# Mutation trials on a nanobody designed against a haloacid dehalogenase

Target, a bacterial haloacid dehalogenase: MKKLYIFDMGGVLCCDFNDIPVISAYLGITEENFFVCAGGNFRELLDGKINSNEFWVRFSLRYGKKVKEELFGKFFNPGIIQGTKDIIEQLRNNSRVVCGTNTIDSHYYYLLNQGSYEIFDEVYASNLMGISKPDPDFYWHILRSECVKPEEAVFIDDTEENVLSAQKIGINSILFTDSDSLKTGLKN

Starting nanobody (VHH), numbered sequentially rather than by an antibody scheme: EVQLVESGGGVVQPGGSLRLSCAASGFTISDYVMYWYRQAAGIERELIASIYSNGKTQYVDSVKGRFTISRDNSENTMYLQMNSLRAEDTGLYYCAKFPRSSASIYEYYGDNILVWGQGTLVTVSS

Structure prediction before any mutation:
Amino acid sequence: MKKLYIFDMGGVLCCDFNDIPVISAYLGITEENFFVCAGGNFRELLDGKINSNEFWVRFSLRYGKKVKEELFGKFFNPGIIQGTKDIIEQLRNNSRVVCGTNTIDSHYYYLLNQGSYEIFDEVYASNLMGISKPDPDFYWHILRSECVKPEEAVFIDDTEENVLSAQKIGINSILFTDSDSLKTGLKN
Amino acid sequence: EVQLVESGGGVVQPGGSLRLSCAASGFTISDYVMYWYRQAAGIERELIASIYSNGKTQYVDSVKGRFTISRDNSENTMYLQMNSLRAEDTGLYYCAKFPRSSASIYEYYGDNILVWGQGTLVTVSS
């Protein structure tokens, strides 16, 4: 019985978040060359220091051609992991359930417009907070905003580094592999 | 163990059709974005088609309208129906996926390395 459940979005509630192969094919480059052109600008997207339109402006300078439209939104086609959705709906009967997500502006607004975040009591998005997982301040921001102690919360994420960082500050943390395993893990 | 095994390649005349198969084992194909790539001699592999976990599809312009990606979840197999084949379609055809169905662009760059099959050869010649 916990006061707060913090769920990751990508890889936990939603899937199909990696558009790099489709974007690279659209641009006529390899995935390796995509990362060369992107440089360090992904970090700035995650932290909300730039938006996706500015990302593509900077990308275009290295790419050598103007990218004429915002491609992260264009190719974004996430799926829902129904088992996780069902678990969240059940948990919300007796607990507060929030989203703690590393994301970028185009993906965030796509999911917002689709109503995909409505299942959560609150959403903590890296691009809006200026802080991303696995930075410990990401978790402390959520805990303070929710007025709960680390031991009163559960954190669920599919990325081991994010889980380990939450564990270090005393949050009960579950490495997500699939919703059946999560259901079993929550019963303990 | 994760395996991807392509089949269905062969020799066909221009304008002909082929259907490629990608038999998957060690994972559930519908949990992943699945990709078809092709590689012509002397050129790097290129993505040609994708099928998302929700069944939506994407194609590059050069194959759009001629190729159809699909899957049969009960057989854990992906397909590529290739119609109106052209000489420039000649090459090795590979299926691919990310190691984890949860892979995303948000994590550190170098963690997004595709898993490949062995390839099946398609030759379009008169």

All structures and outcomes were computed, not measured, with each effect reflecting how a predictive model rated the interface.

## Trial 1: S53K/R100G/I105Y/Y106W

Four mutations were made in the starting design, the first template. In CDR2, Ser53 hydrogen-bonded to target Asp16 through both backbone and side chain. In CDR3, Arg100 grazed target Asp158 and Thr159, and Ile105 lay against target Asn18, Ile20, Phe42, Phe72 and His107. Binder Tyr106 sat among target Phe17, Leu46, Asn102, Thr103, Ile104 and His107, with hydrogen bonds to Thr103 and His107.

Predicted binding was far weaker, and the template was kept. The variant could not be placed reliably on the target. Larger rings at 105 and 106 may have crowded the site, and lysine may have been a poor substitute for the serine hydroxyl, but the effects could not be separated.

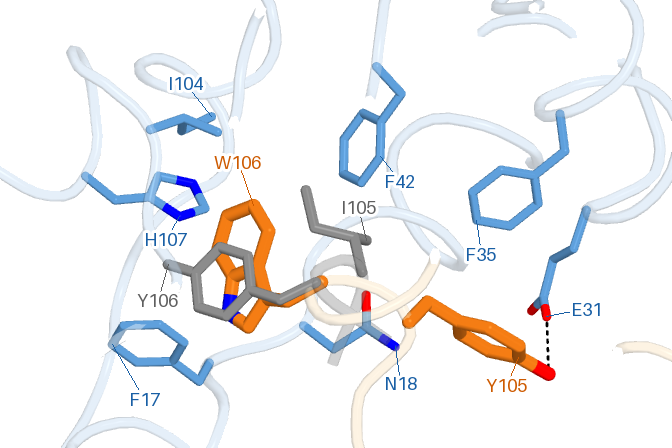
Y106W and I105Y near target Phe17, Asn18, Phe42, Ile104 and His107, with old side chains in gray, new ones in orange and target residues in blue. Dashes in these pictures mark polar contacts in a single prediction; the text goes by what most predictions agree on, which may be fewer bonds.

## Trial 2: V33G

Val33 in CDR1, which rested against target Asp16, became glycine. The mutation was predicted to be severely damaging and was dropped. No dependable complex emerged. Removing the side chain may have left a gap beside Asp16 or made the local backbone too flexible.

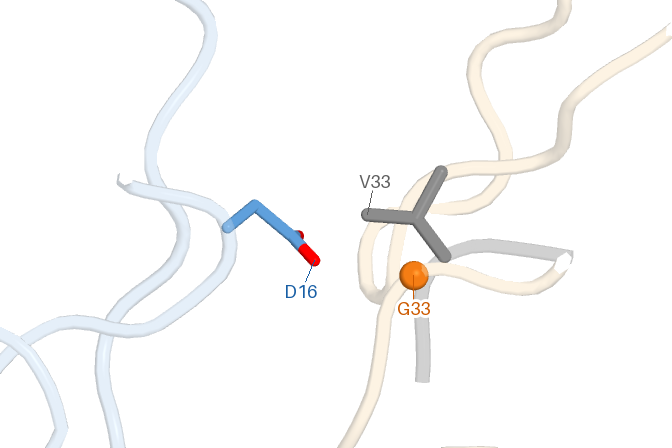
V33G beside target Asp16.

## Trial 3: F98N

Phe98 in CDR3, whose ring lay against target Asn18 and Pro21, was replaced by asparagine. The change was predicted to be tolerated, but it offered no gain and was not adopted.

Asn98 lost Pro21 but stayed against Asn18 and hydrogen-bonded to it. Elsewhere, binder Tyr106 gained target Phe42, binder Ser102 lost its hydrogen bond to target Asp158, and binder Ile105 lost target Ile20 and Phe72. The new pairing of asparagines plausibly helped offset the lost packing.

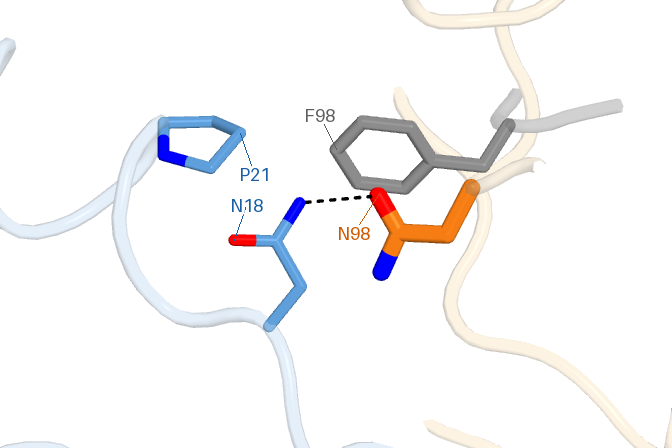
F98N with target Asn18 and Pro21.

## Trial 4: S50D/S53M/Q58L/S104T

Three of these binder residues made only glancing contacts: Ser50 with target Val22, Gln58 with target Phe75, and Ser104 with target Phe17 and Asn18. The fourth, Ser53, hydrogen-bonded to target Asp16.

Together the mutations greatly reduced predicted binding, and none was kept. The model found no convincing placement. As in trial 1, the Ser53 hydroxyl was gone, which made it a suspect, although a new charge near nonpolar target Val22 could also have hurt.

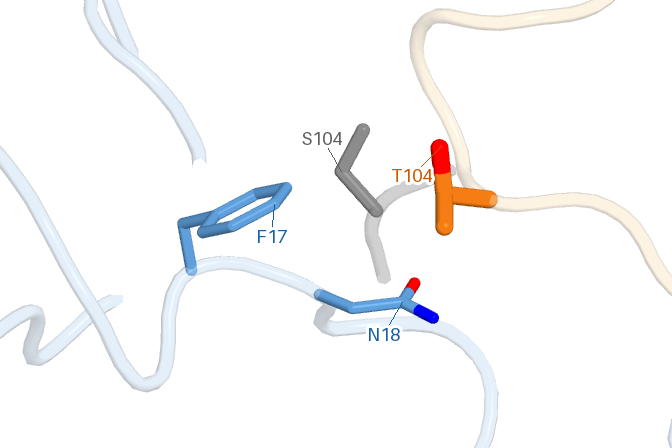
S104T with target Phe17 and Asn18.

## Trial 5: Y52D

Tyr52 in CDR2, lying against target Asp16 and Asn77, was changed to aspartate. Predicted binding was much weaker, so tyrosine stayed. The new contacts could not be assigned with confidence. A broad ring had given way to a short acid near target Asp16 and Asp19, so lost packing and charge repulsion were both plausible causes.

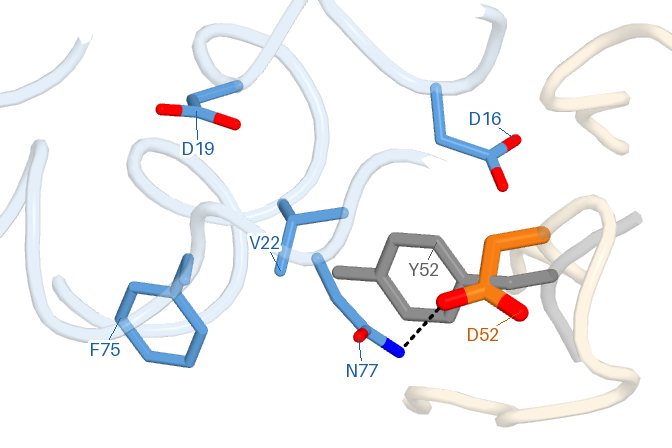
Y52D among target Asp16, Asp19, Val22, Phe75 and Asn77.

## Trial 6: F98G

Glycine replaced binder Phe98, removing the ring that met target Asn18 and Pro21. This was predicted to be highly damaging, and the template stood. The binding orientation became uncertain. Since asparagine had been tolerated, the ring itself was dispensable; the position more likely needed a side chain that engaged Asn18, or a backbone less mobile than glycine's.

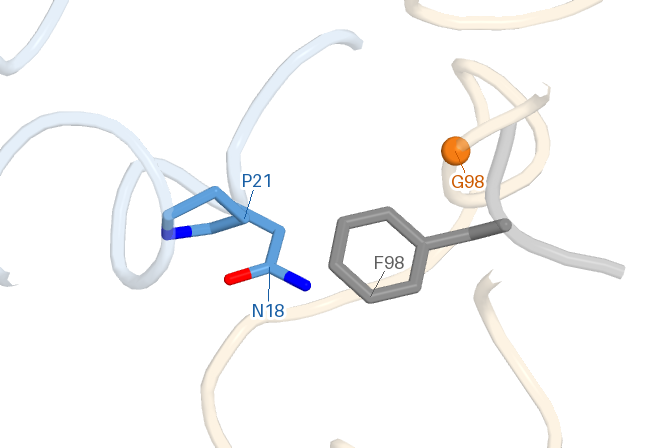
F98G with target Asn18 and Pro21.

## Trial 7: Y35V

Tyr35 in CDR1, which leaned on target Pro21, became valine. Predicted binding fell sharply, and the mutation was discarded. There was no trustworthy complex to inspect. Aromatic rings often stack well against proline, and valine, although hydrophobic, was probably too short to reach it.

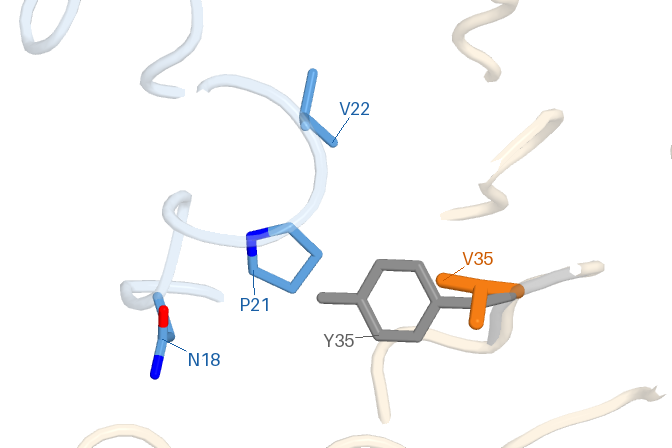
Y35V, laid onto the template's pose, with target Asn18, Pro21 and Val22.

## Trial 8: Q58F

Gln58 in CDR2, which only brushed target Phe75, became phenylalanine. Predicted binding was stronger, and this variant became the template.

Phe58 settled against target Val22, Ala25 and Phe75. These helical residues formed a nonpolar patch that the polar glutamine had hardly used, and covering it with a hydrophobic ring likely explained the gain.

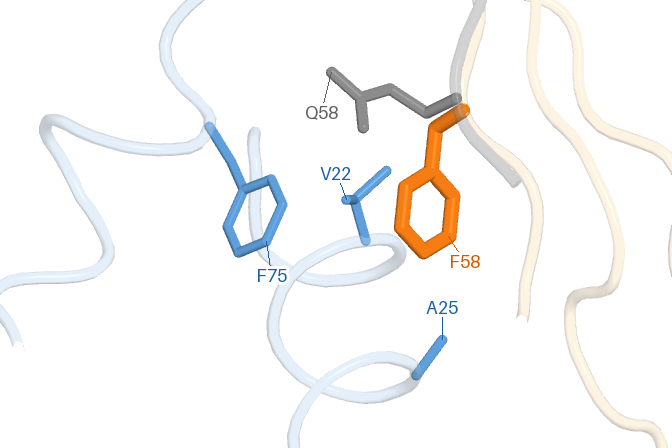
Q58F with target Val22, Ala25 and Phe75.

## Trial 9: Y106S

In the new template, Tyr106 in CDR3 contacted target Leu46, Thr103 and Ile104. It was shortened to serine. Predicted binding was essentially unchanged, and the template retained tyrosine.

Ser106 kept only the contact with Leu46. The contacts did not explain why so much lost surface cost so little, but the result showed that a well-surrounded residue need not be essential to the prediction.

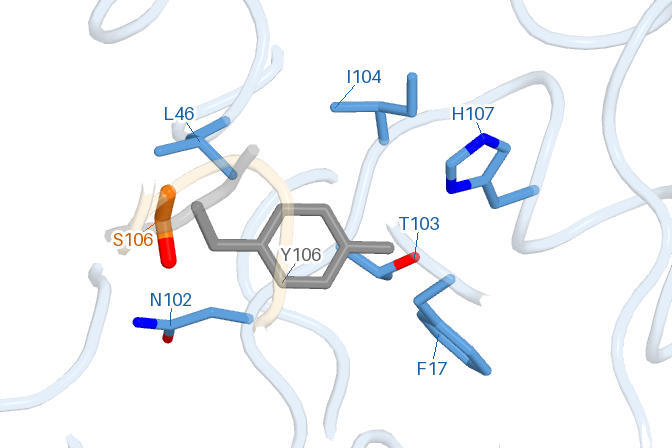
Y106S with target Phe17, Leu46, Asn102, Thr103, Ile104 and His107.

## Trial 10: F58L

Binder Phe58, spanning target Val22, Ala25 and Phe75, was exchanged for leucine. Predicted binding was reduced, so phenylalanine remained.

Leu58 reached only Val22. Hydrophobic character alone seemed insufficient, and the longer, flatter phenylalanine was probably needed to bridge the patch.

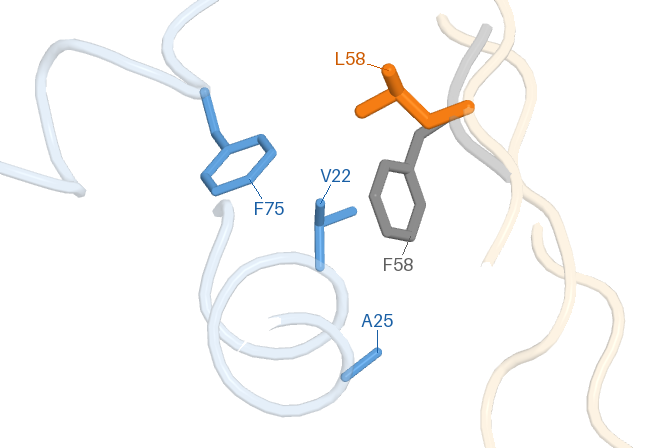
F58L with target Val22, Ala25 and Phe75.

## Trial 11: S101W

Ser101 in CDR3, in marginal contact with target Cys15 and Asp16, became tryptophan. The mutation was predicted to be tolerated, without benefit, and was not carried forward.

Trp101 reached target Ile81 and Phe176, while binder Tyr108 lost its contact with target Phe35. New packing in one part of the loop may have been cancelled by the loss in another.

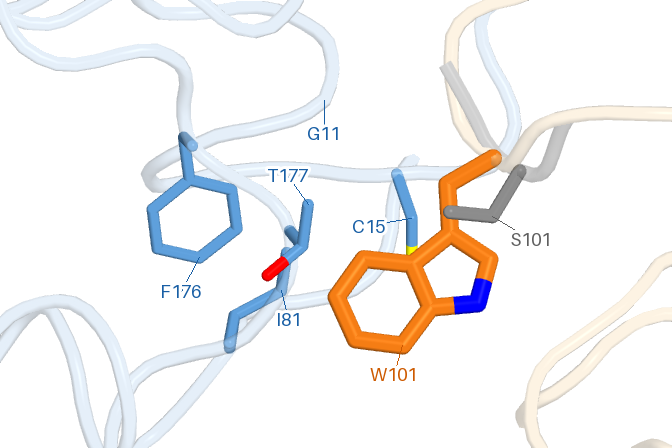
S101W with target Gly11, Cys15, Ile81, Phe176 and Thr177.

## Trial 12: Y35L/Y52T/F58H/E107L

Three binder aromatics were changed together: Tyr35 on target Pro21, Tyr52 on target Asp16 and Asn77, and Phe58 on target Val22, Ala25 and Phe75. Binder Glu107, which skimmed target Thr159 and Asn162, became leucine.

The combination was predicted to be strongly damaging and was set aside. It gave no reliable binding geometry. Losing the rings at 35 and 52 echoed trials 7 and 5, but no single mutation could be blamed.

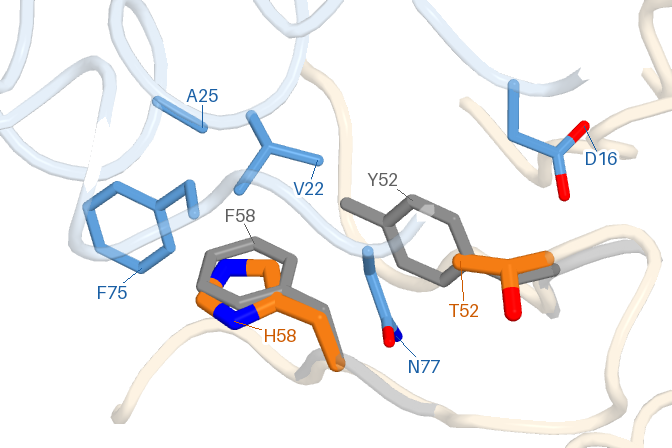
F58H and Y52T, laid onto the template's pose, with target Asp16, Val22, Ala25, Phe75 and Asn77.

## Trial 13: R100F

Arg100 in CDR3, which in this template hydrogen-bonded to the backbone of target Asp158, became phenylalanine. Predicted binding was weaker, and arginine was retained.

Phe100 made only faint contact with Asp158. The likely cost was the hydrogen bond, which a phenyl ring cannot supply, perhaps along with the loss of a positive charge beside an acidic residue.

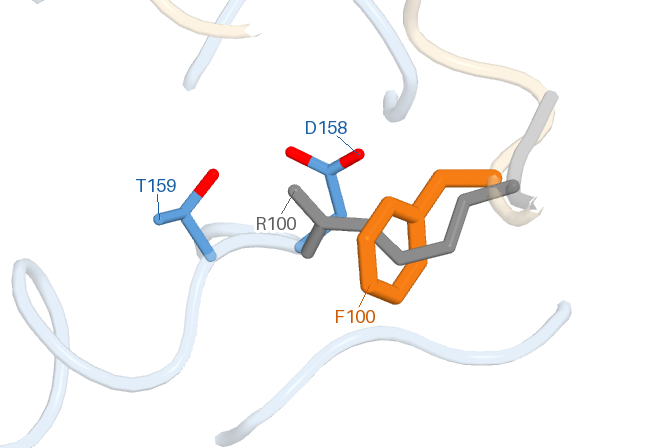
R100F with target Asp158 and Thr159.

## Trial 14: S101L

Binder Ser101, at the fringe of target Cys15 and Asp16, was changed to leucine. This was predicted to be advantageous, and Leu101 joined Phe58 in the template.

Leu101 made only light contact with target Gly11, Cys15 and Ile81, so the contacts did not clearly explain the gain. One possibility was that a medium-sized hydrophobic side chain suited this mostly nonpolar spot without disturbing the loop as tryptophan may have done.

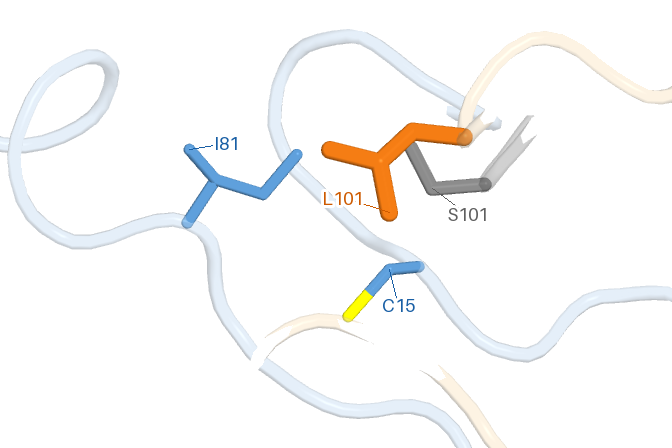
S101L with target Cys15 and Ile81.

## Trial 15: F98H

Binder Phe98, still against target Asn18 and Pro21, became histidine. Predicted binding was reduced, and the template did not change.

His98 lost Pro21 and scarcely met Asn18. Binder Tyr35 and Tyr52 gained hydrogen bonds to target Asp19, but those from binder Asn54 to target Asn77 and from binder Tyr106 to target Thr103 disappeared. Histidine apparently supplied neither the packing of phenylalanine nor the hydrogen bond of asparagine.

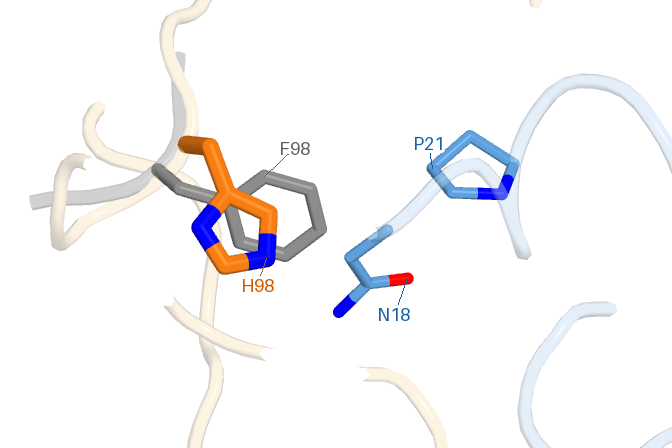
F98H with target Asn18 and Pro21.

## Trial 16: I29F/V33H/F98N/D111G

Ile29 in CDR1 and Asp111 in CDR3 had no consistent contact with the target. Binder Val33 hydrogen-bonded through its backbone to target Asp16, and binder Phe98 lay against target Asn18 and Pro21. With all four mutated, predicted binding improved, and the variant became the template.

His33 preserved the backbone bond, and Asn98 again hydrogen-bonded to Asn18, while Phe29 and Gly111 made no lasting target contact. Binder Tyr35 gained a hydrogen bond to the backbone of target Asn18, and binder Tyr52 gained bonds to target Asp19 and the backbone of target Phe75. Binder Ile105 lost its contact with Asn18. The richer polar network may have produced the gain, but no one mutation could be credited; F98N alone had been neutral in an earlier template.

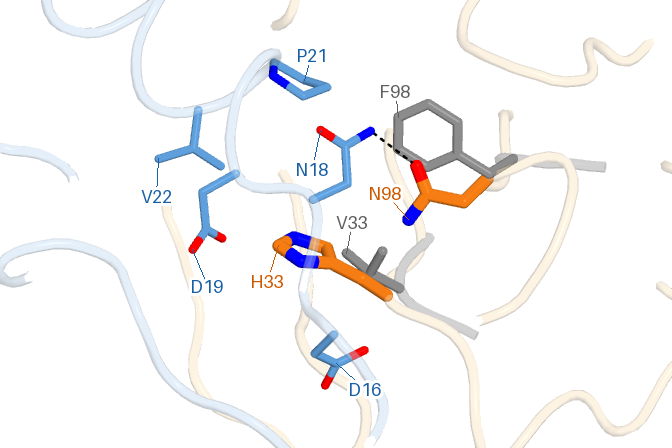
V33H and F98N with target Asp16, Asn18, Asp19, Pro21 and Val22.

## Final design: I29F/V33H/Q58F/F98N/S101L/D111G

The best design came from trial 16 and included the mutations kept from trials 8 and 14. Its interface was modelled with confidence, and its predicted binding was far stronger than that of the starting design.

Final sequence: EVQLVESGGGVVQPGGSLRLSCAASGFTFSDYHMYWYRQAAGIERELIASIYSNGKTFYVDSVKGRFTISRDNSENTMYLQMNSLRAEDTGLYYCAKNPRLSASIYEYYGGNILVWGQGTLVTVSS

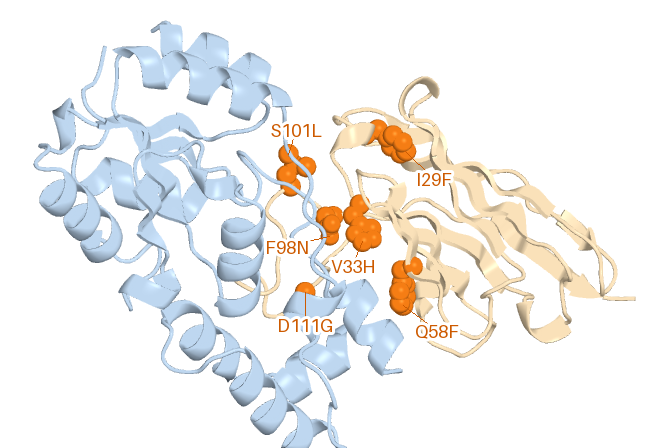
The whole final complex, with the target in pale blue, the binder in pale orange and side chains that differ from the start as orange spheres.

## What the predictions favored

The predictions favored a binder centered on the target stretch from Asp16 to Ala25, together with target Phe75 and Asn77. Binder aromatics appeared to carry much of this interface: Tyr35 on target Pro21, Tyr52 on target Asp16 and Asn77, and Phe58 across target Val22, Ala25 and Phe75. Binder position 98 did best with a side chain that engaged target Asn18, either phenylalanine or asparagine. Binder Ser53 kept its hydrogen bonds to target Asp16, although it was never tested alone.

In CDR3, the predictions preferred arginine to phenylalanine at 100, near target Asp158, and a medium hydrophobic residue, leucine, at 101. Ile105 and Tyr106 made broad contacts, but the former was never changed alone and the latter tolerated serine.

The predictions argued against glycine at binder positions 33 and 98, histidine at 98, and the smaller replacements tried for the rings at 35, 52 and 58, including an acid at 52 beside the target's aspartates.